# A minibinder for a MarR family regulator

The target is a DNA-binding transcriptional regulator of the MarR family from Marinilactibacillus.

Target sequence: MDPRGTIGFELRELSILLIRYIEKEKAINNLEDIQSLQAWTLGYLYKNQHKTIFQKDIEREFSIRKSTTSNLVKRMKKNGFIEEKKGTQSDKRLKQLVLTEKAIAQIQAFKPYVHRLEEKITENINPQEIEQFKETLAKIKANLSC

Starting binder: GEDESGELSEGELALILMLLSGDPERDLIAEILELNPDDDDEEQREEAERAAEKIVRWAERAWREEYGQ

Structure prediction before any mutation:
Amino acid sequence: MDPRGTIGFELRELSILLIRYIEKEKAINNLEDIQSLQAWTLGYLYKNQHKTIFQKDIEREFSIRKSTTSNLVKRMKKNGFIEEKKGTQSDKRLKQLVLTEKAIAQIQAFKPYVHRLEEKITENINPQEIEQFKETLAKIKANLSC
Amino acid sequence: GEDESGELSEGELALILMLLSGDPERDLIAEILELNPDDDDEEQREEAERAAEKIVRWAERAWREEYGQ
């Protein structure tokens, strides 16, 4: 079997091309690299801005230990992504974790980049072919998840 | 073009976070090692695996909400 025509080989090659394209665009647009746990913690805080979030909520969300979470929060504060807000309830010593304007701006700066990336990937491809491709990808993902 | 400021969908947010984080599996292990340098490597690997599972489940839920009917 010629591996160059196999679905597995094509998927790996596409992944490499996509990663390299993304890294090039991030460098051109001066987008900061963020470590994985920090990035997903930012997302958690972003989608939960309407709630009061404490460190213990992060511990539960990601099933990480208190020591790990405390050091994560310290690093995110040092990086300017979060700040602590004093409580306004009966226990004024509780500290809410909130996103800074810098963190919100950085997350939102990716929105047009995500849209341009999708446009680049689908450039000059019939929309019906793209929809069929997405359906086929869903089937392949289902085969690999079991 | 104009920045599309405003509320992000769950799918947009999940994709942004995936792009921000780079290689998530290796980065999580290294990141947790840096956060707890005195800990046993086995505990840190298990911690990273739990965090990775939570992230994957979150991303899967965000995908379903984009296509949800």
């Amino acid at each position: 079997m010629d591996p160059r025509g196999t679905i597995g080989f094509e998927l790996r090659e596409l992944s490499i091309l996509l990663i390299r394209y993304i890294e090039k665009e991030k460098a051109i647009n001066n987008l900061e690299d963020i470590q994985s746990l920090q990035a997903w913690t930012l997302g958690y805080l972003y989608k939960n801005q309407h709630k009061t979030i404490f460190q213990k909520d992060i511990e539960r969300e990601f099933s990480i230990r208190k020591s790990t979470t405390s050091n994560l929060v310290k690093r995110m504060k040092k990086n300017g992504f979060i700040e602590e807000k004093k409580g306004t309830q009966s226990d004024k010593r509780l500290k809410q974790l909130v996103l800074t304007e810098k963190a919100i701006a950085q997350i939102q700066a990716f929105k047009p980049y995500v849209h341009r990336l999708e446009e680049k990937i689908t450039e000059n491809i019939n929309p019906q072919e793209i929809e069929q491709f997405k359906e086929t990808l869903a089937k392949i993902k289902a085969n690999l998840s079991c | 073009g104009e920045d599309e400021s405003g509320e992000l969908s769950e799918g947009e947010l999940a994709l942004i976070l995936m792009l921000l984080s780079g290689d998530p599996e290796r980065d999580l292990i290294a990141e947790i090692l840096e956060l707890n340098p005195d800990d046993d490597d086995e505990e840190q690997r298990e911690e990273a695996e739990r965090a990775a599972e939570k992230i994957v489940r979150w991303a899967e839920r965000a995908w379903r909400e984009e296509y949800g009917q």

Every structure and outcome here was computed, and none rests on a binding measurement.

## The loop after helix 1

S21->G ranked far higher than the starting design and became the parent sequence. The binder's serine had rested against target S36 and formed a backbone hydrogen bond with it, whereas glycine only grazed that area. Binder I16 and L19 gained packing, so a more flexible loop may have let helix 1 settle better.

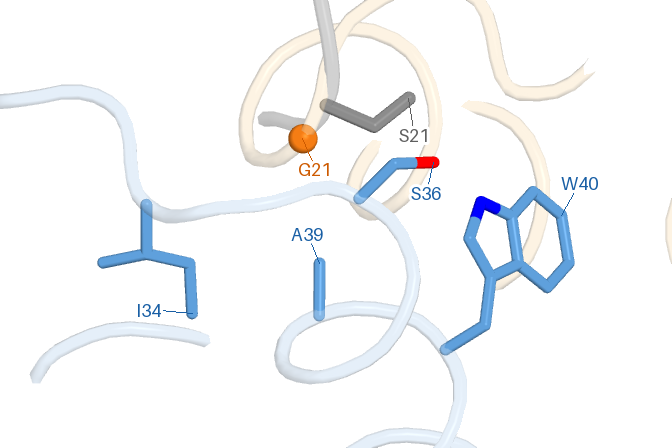
S21->G near target I34, S36, A39 and W40, with the old side chain gray, the new one orange and target residues blue. These views use one predicted model apiece and draw its polar contacts as dashes; the text goes by what most predictions agree on, which may be fewer bonds.

With G21->T, the modelled interface deteriorated. Threonine touched target S36, but the binder's L19 and L20 lost backbone hydrogen bonds to target K26 and I34. In this setting, a branched residue may have strained the loop.

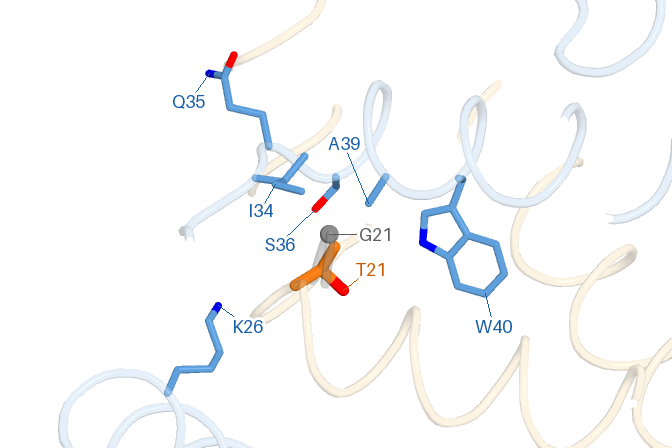
G21->T beside target Q35, S36, A39 and W40.

## Along helices 1 and 2

E12->R + I16->A + E34->L ranked far lower, and no reliable bound arrangement emerged. In the parent sequence, E12 had hydrogen-bonded to target H115, I16 had packed against target I107, F110 and K111, and E34 had paired with target R75. Any of these losses could have mattered.

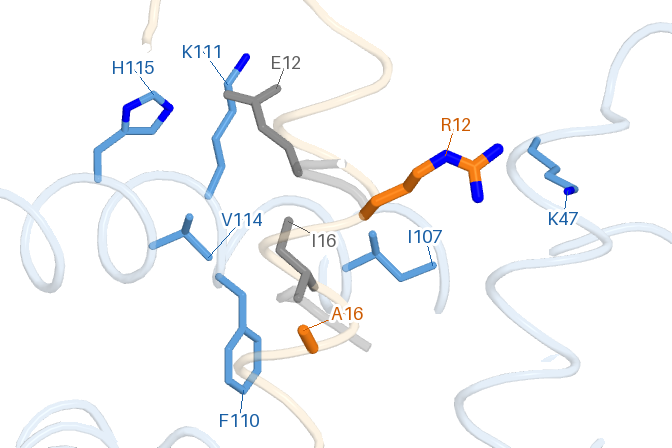
E12->R and I16->A laid onto the earlier pose, near target I107, F110, K111 and H115.

E4->L + L20->R + L35->F was expected to reduce affinity sharply. Position 4 left target K111, while phenylalanine kept much of L35's packing. Arginine at 20 traded contact with target I34, A39 and F110 for polar bonds, including a salt bridge to D33. Losing that hydrophobic packing was a plausible cost, though no mutation was isolated.

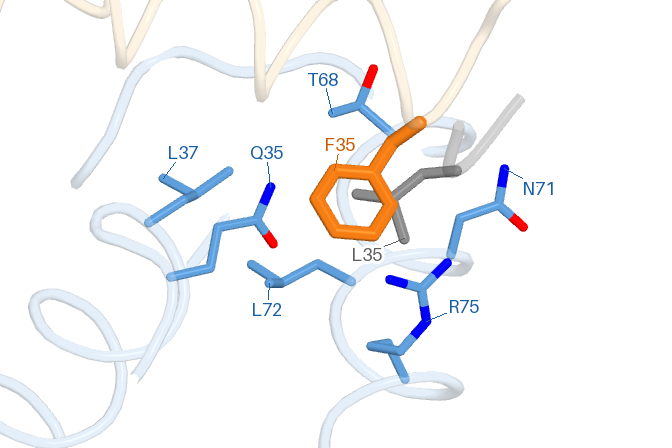
L35->F among target L37, N71, L72 and R75.

L15->M left the ranking essentially unchanged and was not kept. Methionine, another medium-sized hydrophobic residue, lay against target V114 as leucine had.

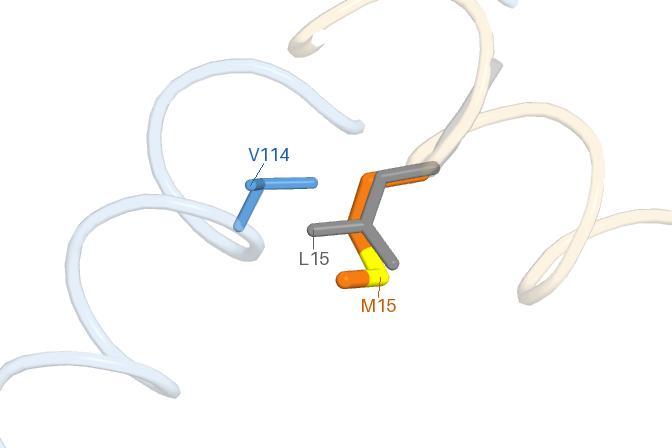
L15->M next to target V114.

L15->H improved the modelled interface and joined the parent sequence. Histidine also packed against target V114, so its own contacts did not explain the gain. Nearby, binder E12 formed a salt bridge with target K111, hinting at a small shift of helix 1.

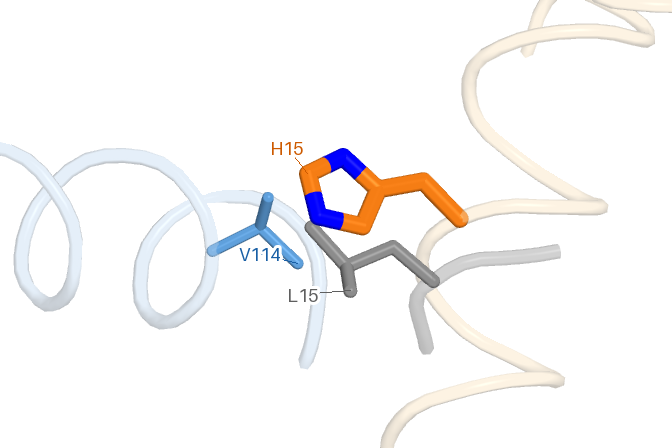
L15->H next to target V114.

A30->R ranked far lower. Neither residue at this helix 2 position made lasting contact with the target. Binder L20 lost its hold on target K26 and L31, suggesting an indirect effect, but the cause remained unclear.

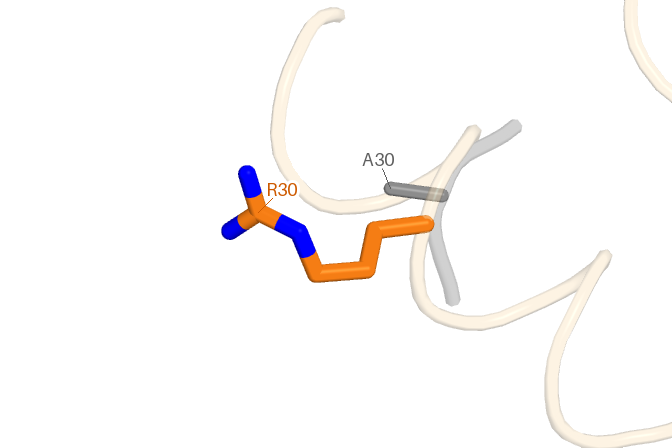
A30->R, with no target residue close enough to draw.

## The W40 patch and the charged contacts

M18->W + G21->T + Q44->A was expected to enhance affinity, and all three mutations entered the parent sequence. Tryptophan replaced methionine against target W40, offering a broader aromatic surface. Threonine rested on target S36 and hydrogen-bonded to W40, while position 44 gave up a marginal contact with target R65. Since G21->T alone had ranked lower, its value seemed to depend on its surroundings, which now included H15 too.

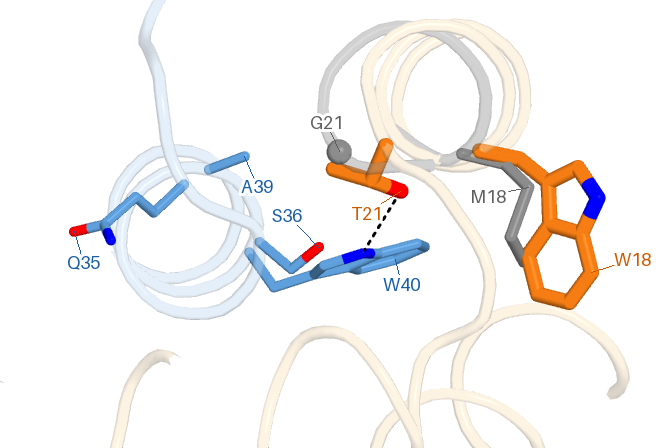
G21->T and M18->W near target S36, A39 and W40.

The modelled interface deteriorated badly with E10->G + E12->Q + E47->Q. The binder's three glutamates had formed salt bridges with target K47, K111 and R65, respectively, and all disappeared. Q47 still touched R65 but lacked the hydrogen bonds to its backbone and to target T68. Lost charge pairing probably contributed, although the blame could not be divided.

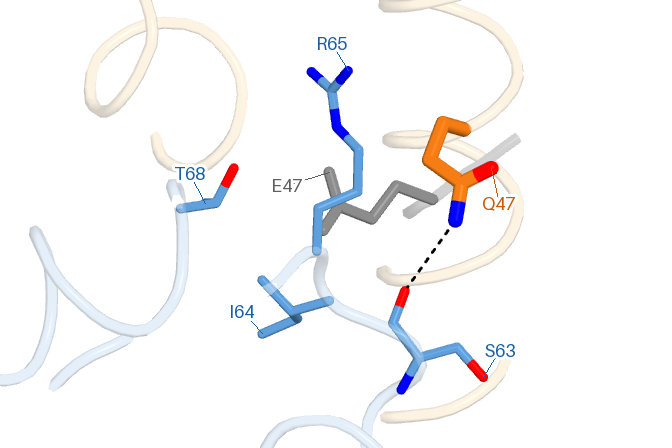
E47->Q beside target I64, R65 and T68.

E12->I alone ranked far lower. Isoleucine could not replace the salt bridge to target K111 and found no stable partner. Every variant replacing E12 had now fared poorly, consistent with a need for an acid here.

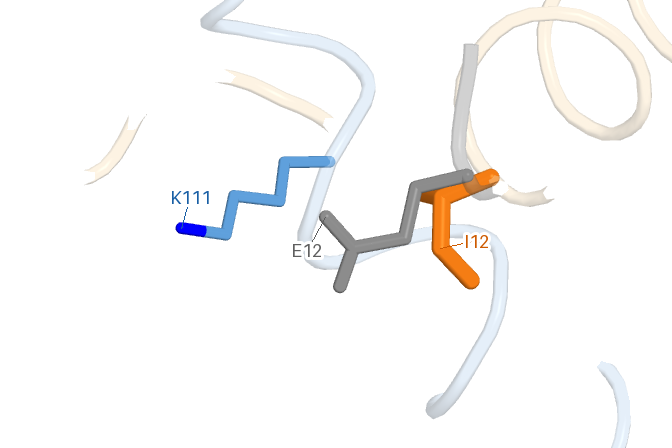
E12->I near target K111.

## The far end of helix 1

L17->V was expected to reduce affinity. Valine still packed against target A39 and W40, but binder T21 lost its hydrogen bond to W40. The shorter side chain, also less suited to a helix, may have altered the local fit.

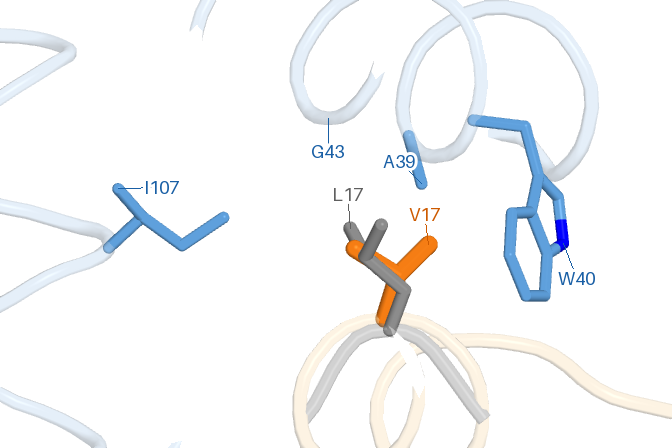
L17->V facing target A39, W40 and G43.

T21->S ranked lower as well. Serine preserved both the contact with target S36 and the hydrogen bond to W40, while binder E7 and L8 lost backbone bonds farther away. Threonine's extra methyl group may have helped position the binder in this background.

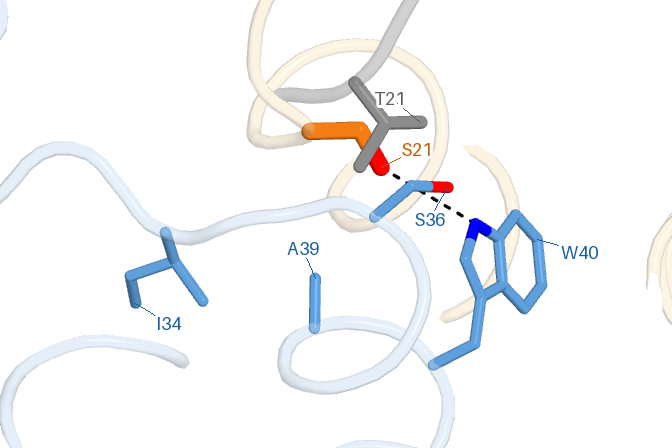
T21->S beside target S36 and W40.

With L20->W, the modelled interface deteriorated. Tryptophan kept leucine's backbone bond to target K26 and its packing on F110, and also reached target E32, I34, Q106 and I107. However, binder L8 lost contact with target I107 and Q108, so the larger ring may have displaced its neighbors.

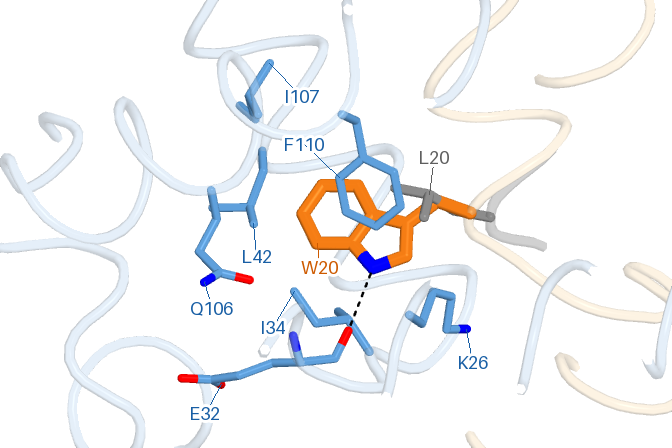
L20->W among target K26, E32, I34, Q106, I107 and F110.

## The glutamates of helix 2

E31->A was expected to reduce affinity substantially. The glutamate had hydrogen-bonded to the backbone of target S36, L37 and Q38, at the start of a helix, where exposed amide groups welcome a negative charge. Alanine could not provide this cap, which likely explained the drop.

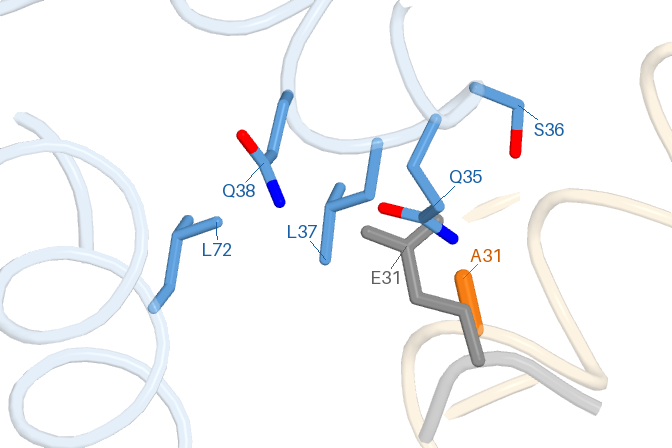
E31->A near target S36, L37 and Q38.

E34->R ranked lower. The binder lost a hydrogen bond to target Q35 and a salt bridge to target R75, and arginine only brushed them. Placing a positive charge near R75 probably added repulsion.

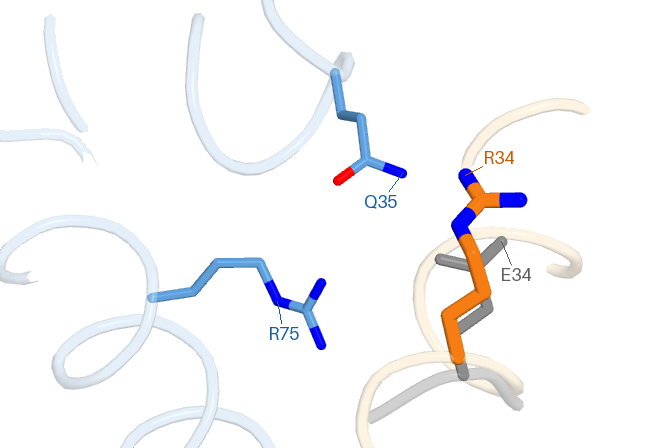
E34->R near target Q35 and R75.

## Toward the binder's N terminus

A14->L made the modelled interface worse. Leucine packed against target W40, which alanine had scarcely reached, but binder I16, L20 and D27 each lost a contact. The added bulk in helix 1 may have disturbed an already snug fit.

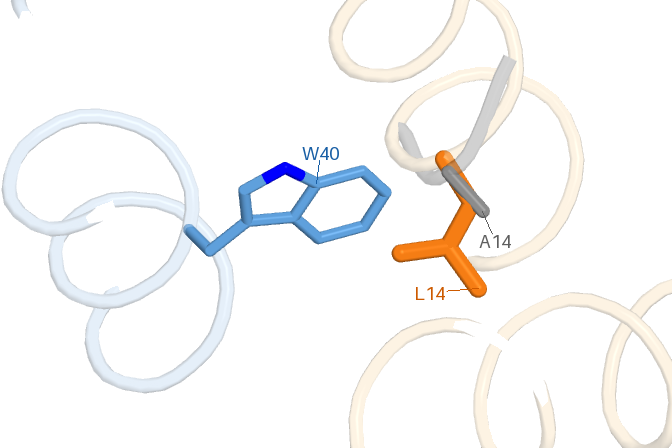
A14->L beside target W40.

L8->A ranked far lower. This loop leucine had nestled among target Y46, I107, Q108 and K111, with a backbone hydrogen bond to Y46. Alanine retained only faint contact, suggesting that leucine anchored this end of the binder.

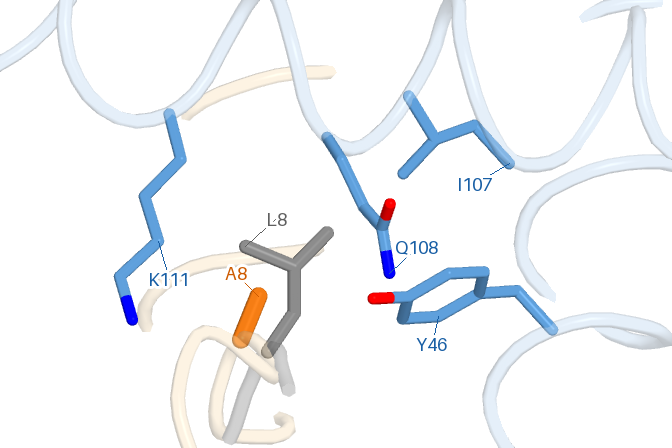
L8->A among target Y46, I107, Q108 and K111.

D3->Q was expected to leave affinity about the same and was not carried forward. Glutamine touched target P112, where aspartate had lacked a steady partner, while binder E10 lost its salt bridge to target K47. Those changes may have been minor or may have offset each other.

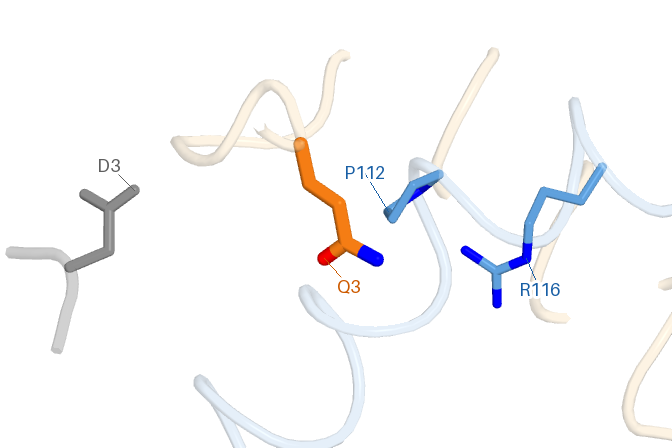
D3->Q near target P112 and R116, with the old binder laid onto the new pose.

## The complete interface

The best design came from M18->W + G21->T + Q44->A and differed from the start by L15->H + M18->W + S21->T + Q44->A. It ranked far higher than the starting binder, with a confidently predicted interface.

Final binder: GEDESGELSEGELAHILWLLTGDPERDLIAEILELNPDDDDEEAREEAERAAEKIVRWAERAWREEYGQ

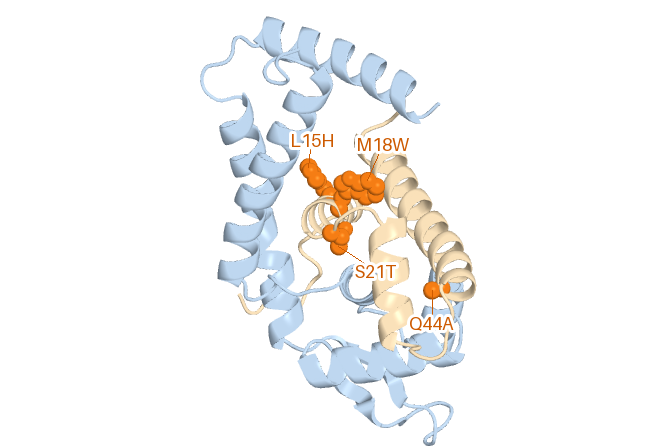
The final complex, with the target pale blue, the binder pale orange and side chains that differ from the start shown as orange spheres.

The predictions favor well-fitted hydrophobic residues on the binder: leucine at 8 against target Y46 and I107, at 17 against A39 and W40, and at 20 against F110. Binder I16 also meets F110, and W18, I55 and W58 surround target W40, although their individual contributions were not isolated.

They also favor acids at binder position 12 for target K111, at 31 for the backbone of target S36 to Q38, and at 34 for target R75. Binder E47 pairs with target R65, but was changed only alongside other residues. Histidine is preferred at 15, beside target V114. Position 21 depends on context: glycine led in the early background, while threonine outranked serine once H15, W18 and A44 were present.

The models argue against removing those acids, shortening L8 or L17, enlarging A14 or L20, and placing arginine at 30. Extra contact at one position often came with losses elsewhere, so the predictions favor side chains that fit without unsettling the rest of the interface.